Designing a minibinder for Xanthomonas spore-associated protein A

The target is spore-associated protein A from Xanthomonas, or possibly one domain of it.

Target sequence: MLFGLFGLAHAGAARADGCGGNLIDQKPVSIAGERVGELQLYYNSGNGKNCAVFAHLGSTRGKPLVTSVEVYVCKPNRTNCGVWQWDPWWDRDDGTYAYQAGPVRIDGRDKCVQAMGYLDYKGQTGVAVSGVHCR

The binder is a helical minibinder of 70 residues.

Starting sequence: DELERKVNEIVDEAVKELRKRKPISDELVRKAVINVKLDLQDLVGELDVDLSDDDYNEALNRVKEKLKKQ

The predicted pose of the binder on its target:
Amino acid sequence: MLFGLFGLAHAGAARADGCGGNLIDQKPVSIAGERVGELQLYYNSGNGKNCAVFAHLGSTRGKPLVTSVEVYVCKPNRTNCGVWQWDPWWDRDDGTYAYQAGPVRIDGRDKCVQAMGYLDYKGQTGVAVSGVHCR
Amino acid sequence: DELERKVNEIVDEAVKELRKRKPISDELVRKAVINVKLDLQDLVGELDVDLSDDDYNEALNRVKEKLKKQ
């Protein structure tokens, strides 16, 4: 009988399924003066994909909290993707997570991409929004 | 003041847009909150002012609170 011990081997440190490629943007979230999460956006020139993770930091590491990360292709010539007019090409991971949401991935070749992260903690909502990154 | 009035306008517009989109799912609330953050960043840039992280977070929470009051 398999017990759920696989996750416990990593209880002392954050374990993230990371993105490949190079980090191109990093946006922290602070709630009540503490940095409690961080949006990370990567680009892998080998496969042309952007990849995003929203990681818990500090007091939120190990706490199951509503956590979300999303990555979108922006329409051409936009410096801000705008939530109501996003291109249908997107990827999202949202749930109640202890360490991170994501990774999420999208083809970024010849595209502009933006990522967003979201965290509920202590009755407040923290949001991180990356810059727009174009190839 | 003028900044607070404009912040309230951004929040109120987001709530108005959510109420047009029944049923209001958690996904729609998240998208509206993200859009408010984006609009506030544009406002800060236009007015050449600063908002603290706590100021942003409070404005985002107003969206959720106004939806509860219906």

The site on the target is a surface of strands with adjoining loops. The strands carry the nonpolar or aromatic side chains of Met116, Tyr118, Val127 and Val129, along with the charged Glu70, Arg92, Asp94 and Asp120. A loop adds Asn80, Val83, Trp84 and Trp86. The starting binder meets this surface mainly through its second and third helices.

All structures and outcomes here are computed rather than measured, with each effect judged by comparing predicted interfaces. Every trial edits the binder, beginning from the working design, which is the best one so far.

1. What happens with aspartate in place of Ile34? Result: The variant underperforms the starting design in silico by a wide margin. Ile34, on helix 2, rests against the target's Val83, Met116 and Val127, whereas the aspartate variant has no reliably predicted pose. A charged carboxylate is costly to take out of water, and these nonpolar neighbours probably offer it nothing in return. Ile34 stays.

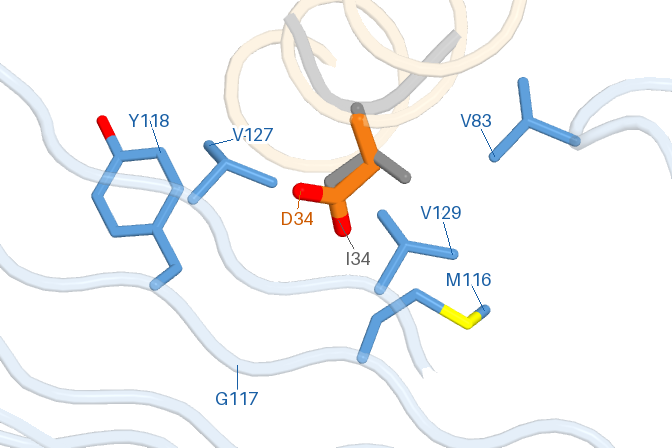
Aspartate (orange) in place of Ile34 (gray), laid onto the earlier pose, with target residues including Val83, Met116 and Val127 in blue. Throughout, dashed lines are the polar contacts of just the one model drawn; a bond that most other predictions lack is treated as absent in the text.

2. How does the binder fare with proline in place of Lys64? Result: It underperforms in silico, and the edit is dropped. From helix 3, Lys64 hydrogen-bonds to the target's Tyr118 and Thr125 and forms a salt bridge with its Asp120. The variant cannot be placed with confidence. Proline lacks the amino group for those bonds and tends to disrupt helices, and either could account for the decline.

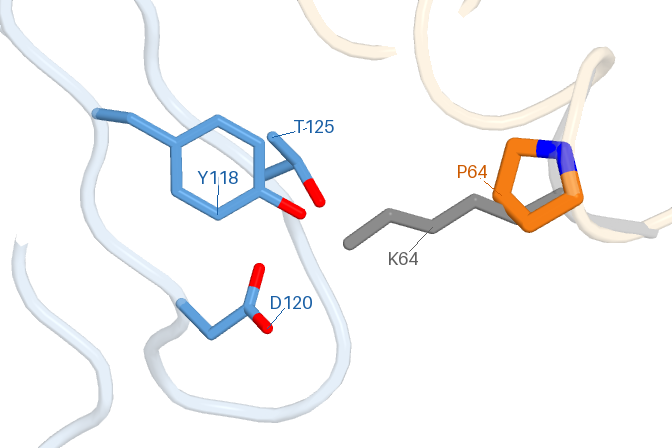
Proline in place of Lys64, overlaid on the earlier pose beside the target's Tyr118, Asp120 and Thr125.

3. What about leucine in place of Ile34? Result: In silico, it underperforms heavily. Isoleucine's packing against the target's Val83, Met116 and Val127 gives way to an uncertain pose. The two side chains have the same size and similar hydrophobicity but branch at different carbons, which suggests that shape matters here. The working design keeps isoleucine.

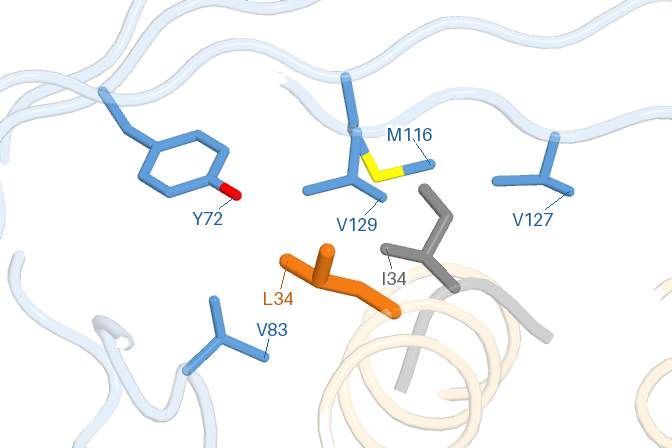
Leucine in place of Ile34, with the target's Val83, Met116 and Val127.

4. What does phenylalanine in place of Lys37 do? Result: The variant is about level with the working design in silico and is not adopted. Lys37, on helix 2, lies against the target's Val127 and hydrogen-bonds to its backbone. Phenylalanine gives up that bond but touches both Val127 and Val129. Elsewhere, the binder's Leu18, Ile34 and Asn61 gain contact with the target's Trp84, Tyr118 and Gln124, respectively. The added packing may simply offset the missing bond.

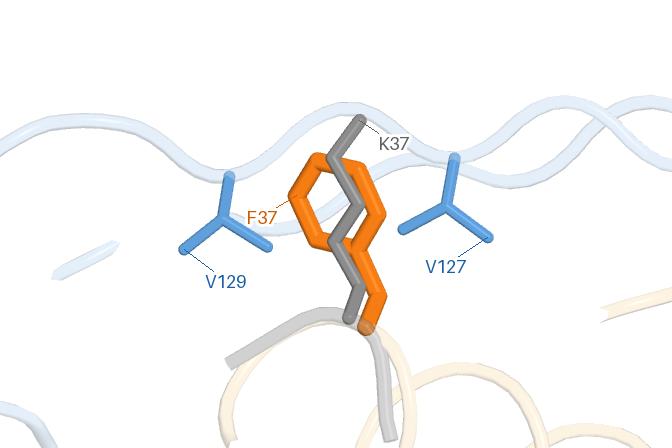
Phenylalanine in place of Lys37, beside the target's Val127 and Val129.

5. What follows from phenylalanine in place of Asn35, tryptophan in place of Asp53 and serine in place of Asn61? Result: The combination greatly underperforms in silico and is set aside. Asn35, on helix 2, sits against the target's Val83 and Trp84. On helix 3, Asp53 touches the target's Ser30, while Asn61 only grazes its stretch from Gly123 to Thr125. No dependable pose emerges for the variant. The large rings may crowd the interface, but this trial cannot separate the edits.

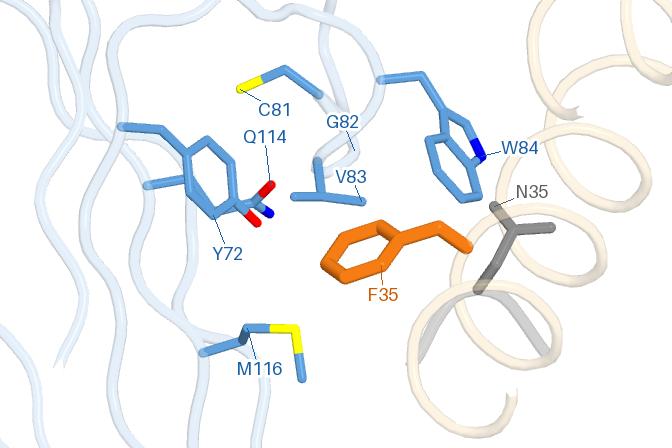
Phenylalanine in place of Asn35, with target residues including Val83, Trp84 and Met116.

6. What is the effect of phenylalanine in place of both Asp53 and Asp54? Result: The pair underperforms sharply in silico, so both aspartates remain. These helix 3 residues make only light contact, Asp53 with the target's Ser30 and Asp54 faintly with its Ala32 and Gly33. Such contacts do little to explain why the variant's placement becomes uncertain. Positions at the rim may be better suited to side chains that interact well with water.

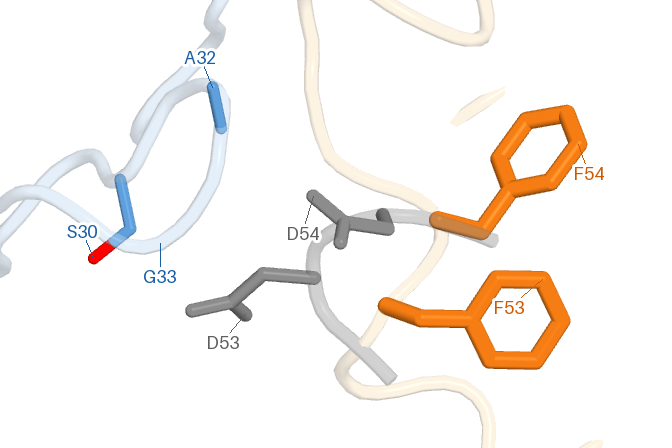
Phenylalanine in place of Asp53 and Asp54, laid onto the earlier pose near the target's Ser30, Ala32 and Gly33.

7. How does arginine in place of Leu60 compare? Result: It underperforms the working design by far in silico. Leu60, on helix 3, makes a hydrophobic contact with the target's Val127, and with arginine the prediction settles on no clear arrangement. A charged group is probably a poor partner for that valine. Leucine is retained.

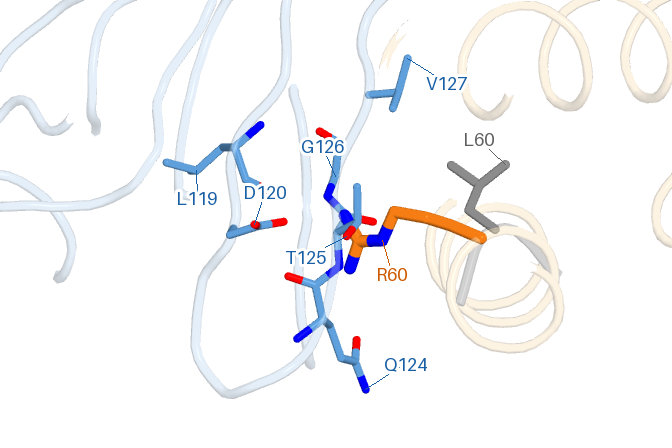
Arginine in place of Leu60, overlaid on the earlier pose with the target's Asp120, Thr125 and Val127.

8. What comes of tyrosine in place of Arg21 and tryptophan in place of Leu38? Result: In silico the variant underperforms severely, and neither edit is kept. Arg21, in a binder loop, leans on the target's Trp84, while Leu38, on helix 2, meets its Asn80 and Val129. The edited binder has no trustworthy pose. Tryptophan may be too bulky for leucine's space, though the tyrosine could also be responsible.

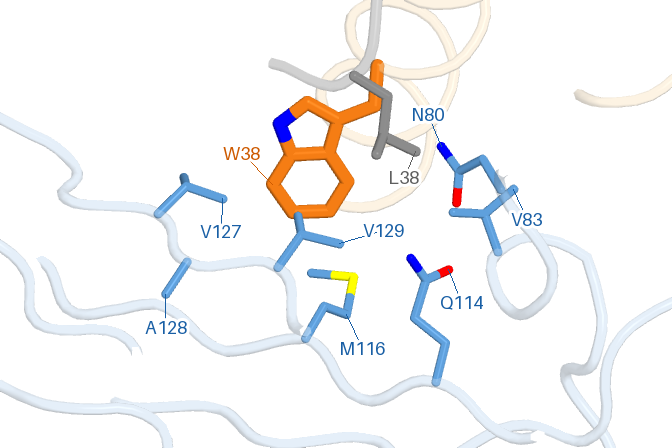
Tryptophan in place of Leu38, among target residues including Asn80, Met116 and Val129.

9. What happens with histidine in place of Arg21, arginine in place of Lys31 and alanine in place of Lys37? Result: This set outperforms in silico and becomes the working design. On helix 2, Lys31 simply touches the target's Val83. Arginine keeps that contact and adds a salt bridge to the target's Glu70 and a hydrogen bond to its Tyr72, although it comes near the target's similarly charged Arg92. Ala37 still touches the target's Val127, whose backbone now bonds to the binder's Tyr56 instead. His21 leaves the target's Trp84 and just brushes its Trp86. Arginine's new polar contacts are a plausible source of the gain, but no edit is tested alone.

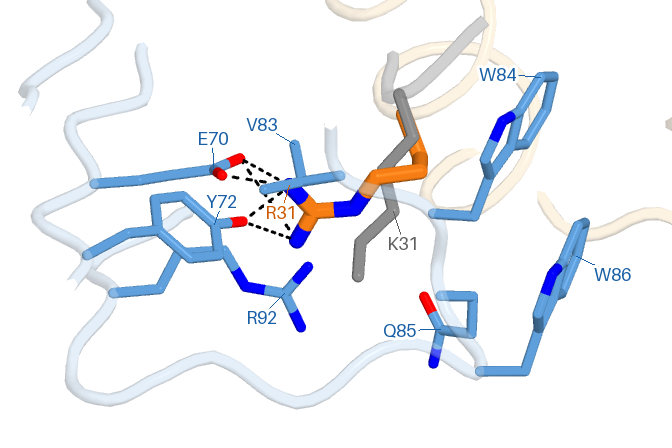
Arginine in place of Lys31, with the target's Glu70, Tyr72, Val83 and Arg92.

10. What does phenylalanine in place of Asn35 do on its own? Result: It strongly underperforms the new working design in silico and is discarded. Asn35 now hydrogen-bonds to the backbone of the target's Val83, besides resting on that residue and Trp84. With phenylalanine, the pose is unresolved. The ring is likely too large for a position so close to the target's loop, which could also explain trial 5.

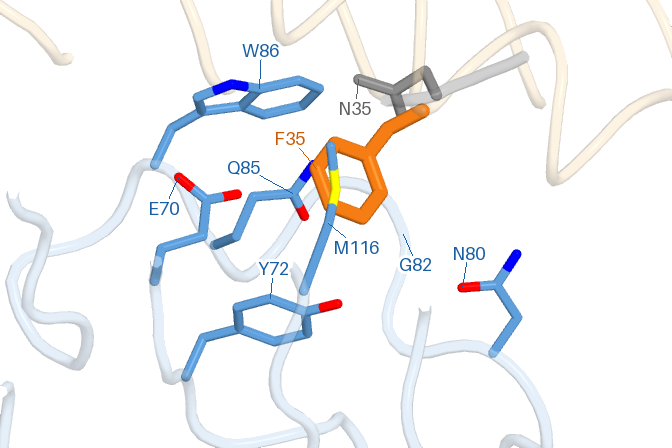
Phenylalanine in place of Asn35, with target residues including Tyr72, Asn80 and Gly82.

11. What about leucine in place of Ala14? Result: The edit underperforms by a large margin in silico. Ala14, on helix 1, scarcely reaches the target's Trp84, so its contacts do not explain why the variant lacks a convincing pose. A larger side chain might disturb how the binder's own helices fit together. Alanine stays.

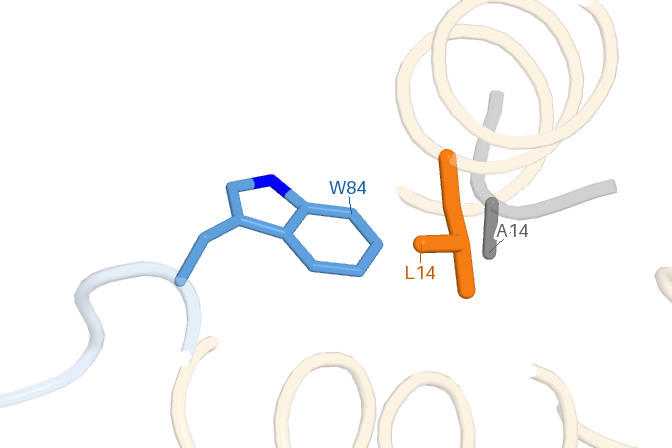
Leucine in place of Ala14, shown with the target's Trp84.

12. How does the design respond to arginine in place of Glu27, alanine in place of Gln41 and leucine in place of Asp42? Result: It underperforms steeply in silico, and all three edits are dropped. Along helix 2, Glu27 forms a salt bridge with the target's Arg92, Gln41 lies against its Val129, and Asp42 hydrogen-bonds to its Asn80. The variant is not placed reliably. Reversing a charge, shortening a side chain and removing a polar group could each contribute.

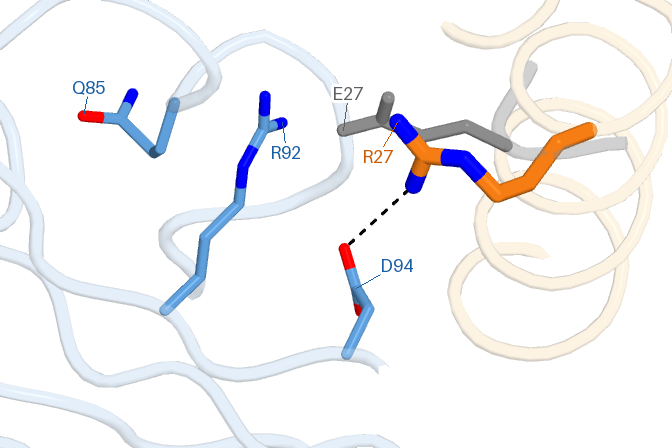
Arginine in place of Glu27, with the target's Gln85, Arg92 and Asp94.

13. What follows from isoleucine in place of Val33, threonine in place of Asn57 and leucine in place of Asn61? Result: Together they greatly underperform in silico, leaving the working design unchanged. Val33, on helix 2, contacts the target's Tyr118. On helix 3, Asn57 bonds to the backbone of the target's Ser30, and Asn61 makes only glancing contact. The variant's pose is doubtful. Crowding at the tyrosine or loss of the backbone bond is possible, but the effects cannot be told apart.

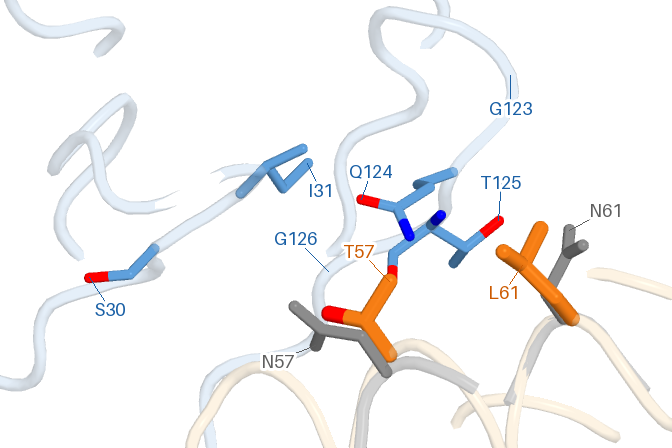
Threonine in place of Asn57 and leucine in place of Asn61, laid onto the earlier pose near the target's Ser30, Gln124 and Thr125.

14. What is the effect of threonine in place of Glu27? Result: The variant underperforms in silico, so glutamate remains. Glu27 packs and pairs with the target's Arg92, despite lying near its negatively charged Asp94. Threonine hardly reaches either residue. The shorter side chain appears to leave this charged patch with too little contact.

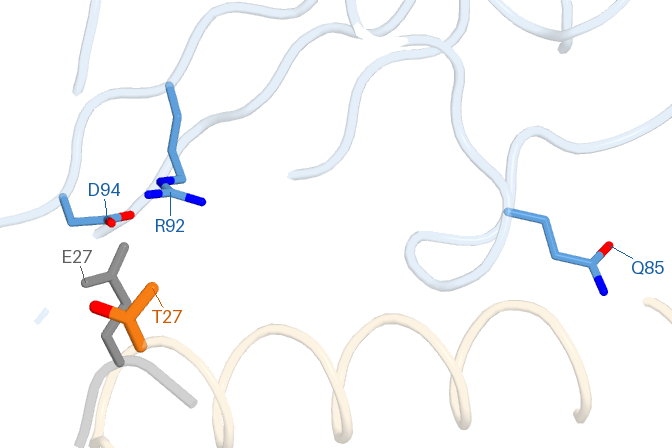
Threonine in place of Glu27, near the target's Gln85, Arg92 and Asp94.

15. How does glutamine in place of Asn57 compare? Result: It outperforms by a wide margin in silico and is carried forward. Asparagine bonds to the backbone of the target's Ser30, whereas glutamine bonds to the backbone of its Thr125 and lies against its Gln124. One extra methylene apparently lets the same amide group reach a better partner on the strand. Other contacts shift too: the binder's Glu27 and Leu28 meet the target's Asp94 and Trp86, respectively, and Arg31 bonds to the backbone of the target's Gln85. The binder's Tyr56 and Leu60 lose their contacts with the target's Val127.

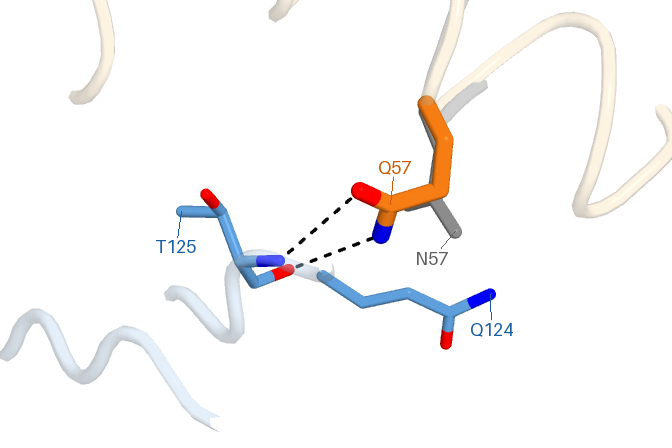
Glutamine in place of Asn57 beside the target's Gln124 and Thr125, with the old binder laid onto the new pose.

16. What comes of serine in place of Asn35 and phenylalanine in place of Leu60? Result: In silico the pair outperforms, and both edits join the working design. Serine stays against the target's Trp84 but gives up asparagine's contacts with its Val83. Leu60 by now rests on the target's Thr125, and phenylalanine reaches its Val127 as well. The binder's His21 and Arg31 gain packing against the target's Trp84, and Arg31 against its Val83. A smaller residue by the loop and a larger one over the strand may improve the fit, though neither is isolated. The gain comes even as Glu27 parts from the target's Arg92 and Arg31 loses its bond to the target's Tyr72.

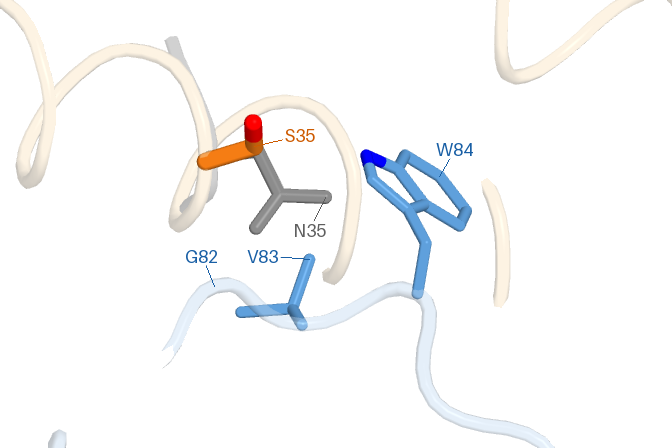
Serine in place of Asn35, beside the target's Gly82, Val83 and Trp84.

17. What happens with valine in place of His21 and methionine in place of both Ile34 and Phe60? Result: The variant underperforms in silico and is not kept. His21 touches the target's Trp84 and Trp86, but valine touches only Trp86. Met34 retains isoleucine's contacts with the target's Met116 and Tyr118 and adds its Val127, while Met60 holds the target's Thr125 but loses Val127. The binder's Glu27 regains its salt bridge to the target's Arg92, and Asp42 loses a hydrogen bond to the target's Thr79. Removing rings and adding flexible side chains may loosen the packing, but no single edit can be blamed.

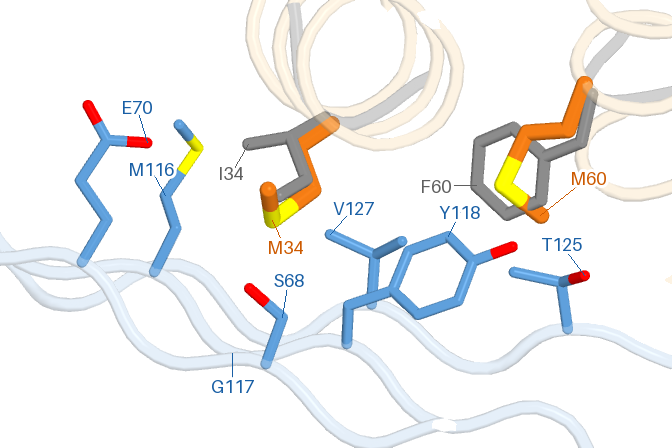
Methionine in place of Ile34 and Phe60, with the target's Met116, Tyr118, Thr125 and Val127.

18. What about lysine in place of Glu17, lysine in place of Arg30 and glutamate in place of Phe60? Result: This combination underperforms heavily in silico and is set aside. Glu17, on helix 1, touches the target's Trp84. Arg30, on helix 2, lies across the target's Val66 and Tyr118 and forms a salt bridge with its Asp94, while Phe60 covers the target's Thr125 and Val127. No secure pose is predicted for the variant. A charge at position 60 may again be unfavorable, as in trial 7, though either lysine could contribute.

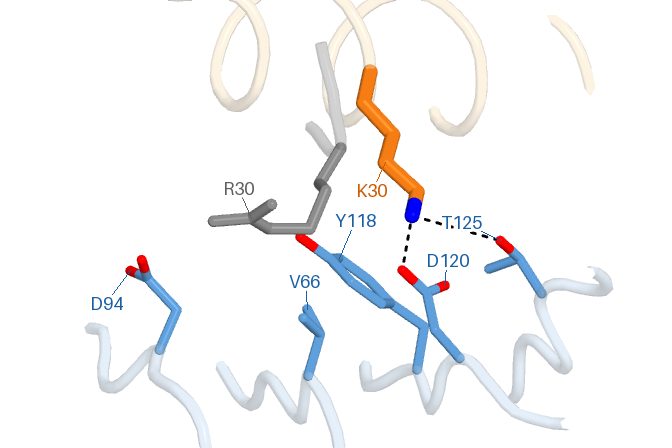
Lysine in place of Arg30, with target residues including Val66, Asp94 and Tyr118.

The best design overall is the one from trial 16, which far outperforms the start in silico. It carries histidine in place of Arg21, arginine in place of Lys31, serine in place of Asn35, alanine in place of Lys37, glutamine in place of Asn57 and phenylalanine in place of Leu60.

Final sequence: DELERKVNEIVDEAVKELRKHKPISDELVRRAVISVALDLQDLVGELDVDLSDDDYQEAFNRVKEKLKKQ

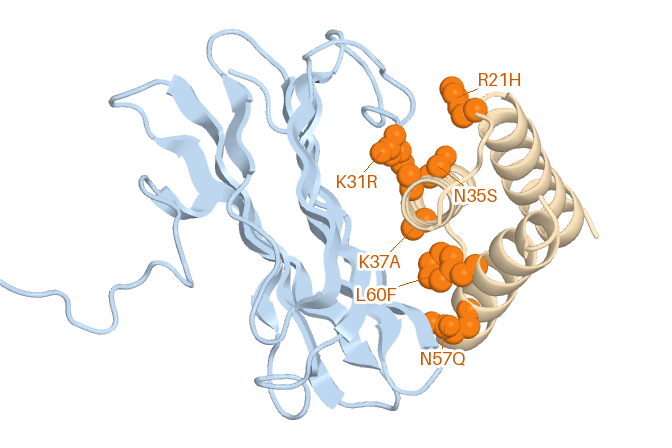
The whole final complex, with the target in pale blue, the binder in pale orange and the side chains that differ from the start as orange spheres.

What does this target want from a binder? The predictions favor a nonpolar face on helix 2, with Val33, Ile34, Ala37 and Leu38 covering the target's Met116, Tyr118, Val127 and Val129. Position 34 prefers isoleucine even to leucine, while position 37 appears more tolerant. Against the target's Trp84, they favor a small polar side chain at binder position 35, with His21 packing on the same tryptophan.

On helix 3, they favor glutamine at 57 to reach the backbone of the target's Thr125, the only gain traced to a single edit. They also favor a hydrophobic residue at 60, phenylalanine in the best design, and lysine at 64 to pair with the target's Asp120. Back on helix 2, Arg30 and Arg31 complement the target's Asp94 and Glu70, and Asp39 and Asp42 bond to its Asn80, although their separate contributions are untested.

The predictions argue against charge at binder positions 34 or 60, bulk at 14 or 35, threonine at 27, proline at 64, and paired aromatic rings at 53 and 54.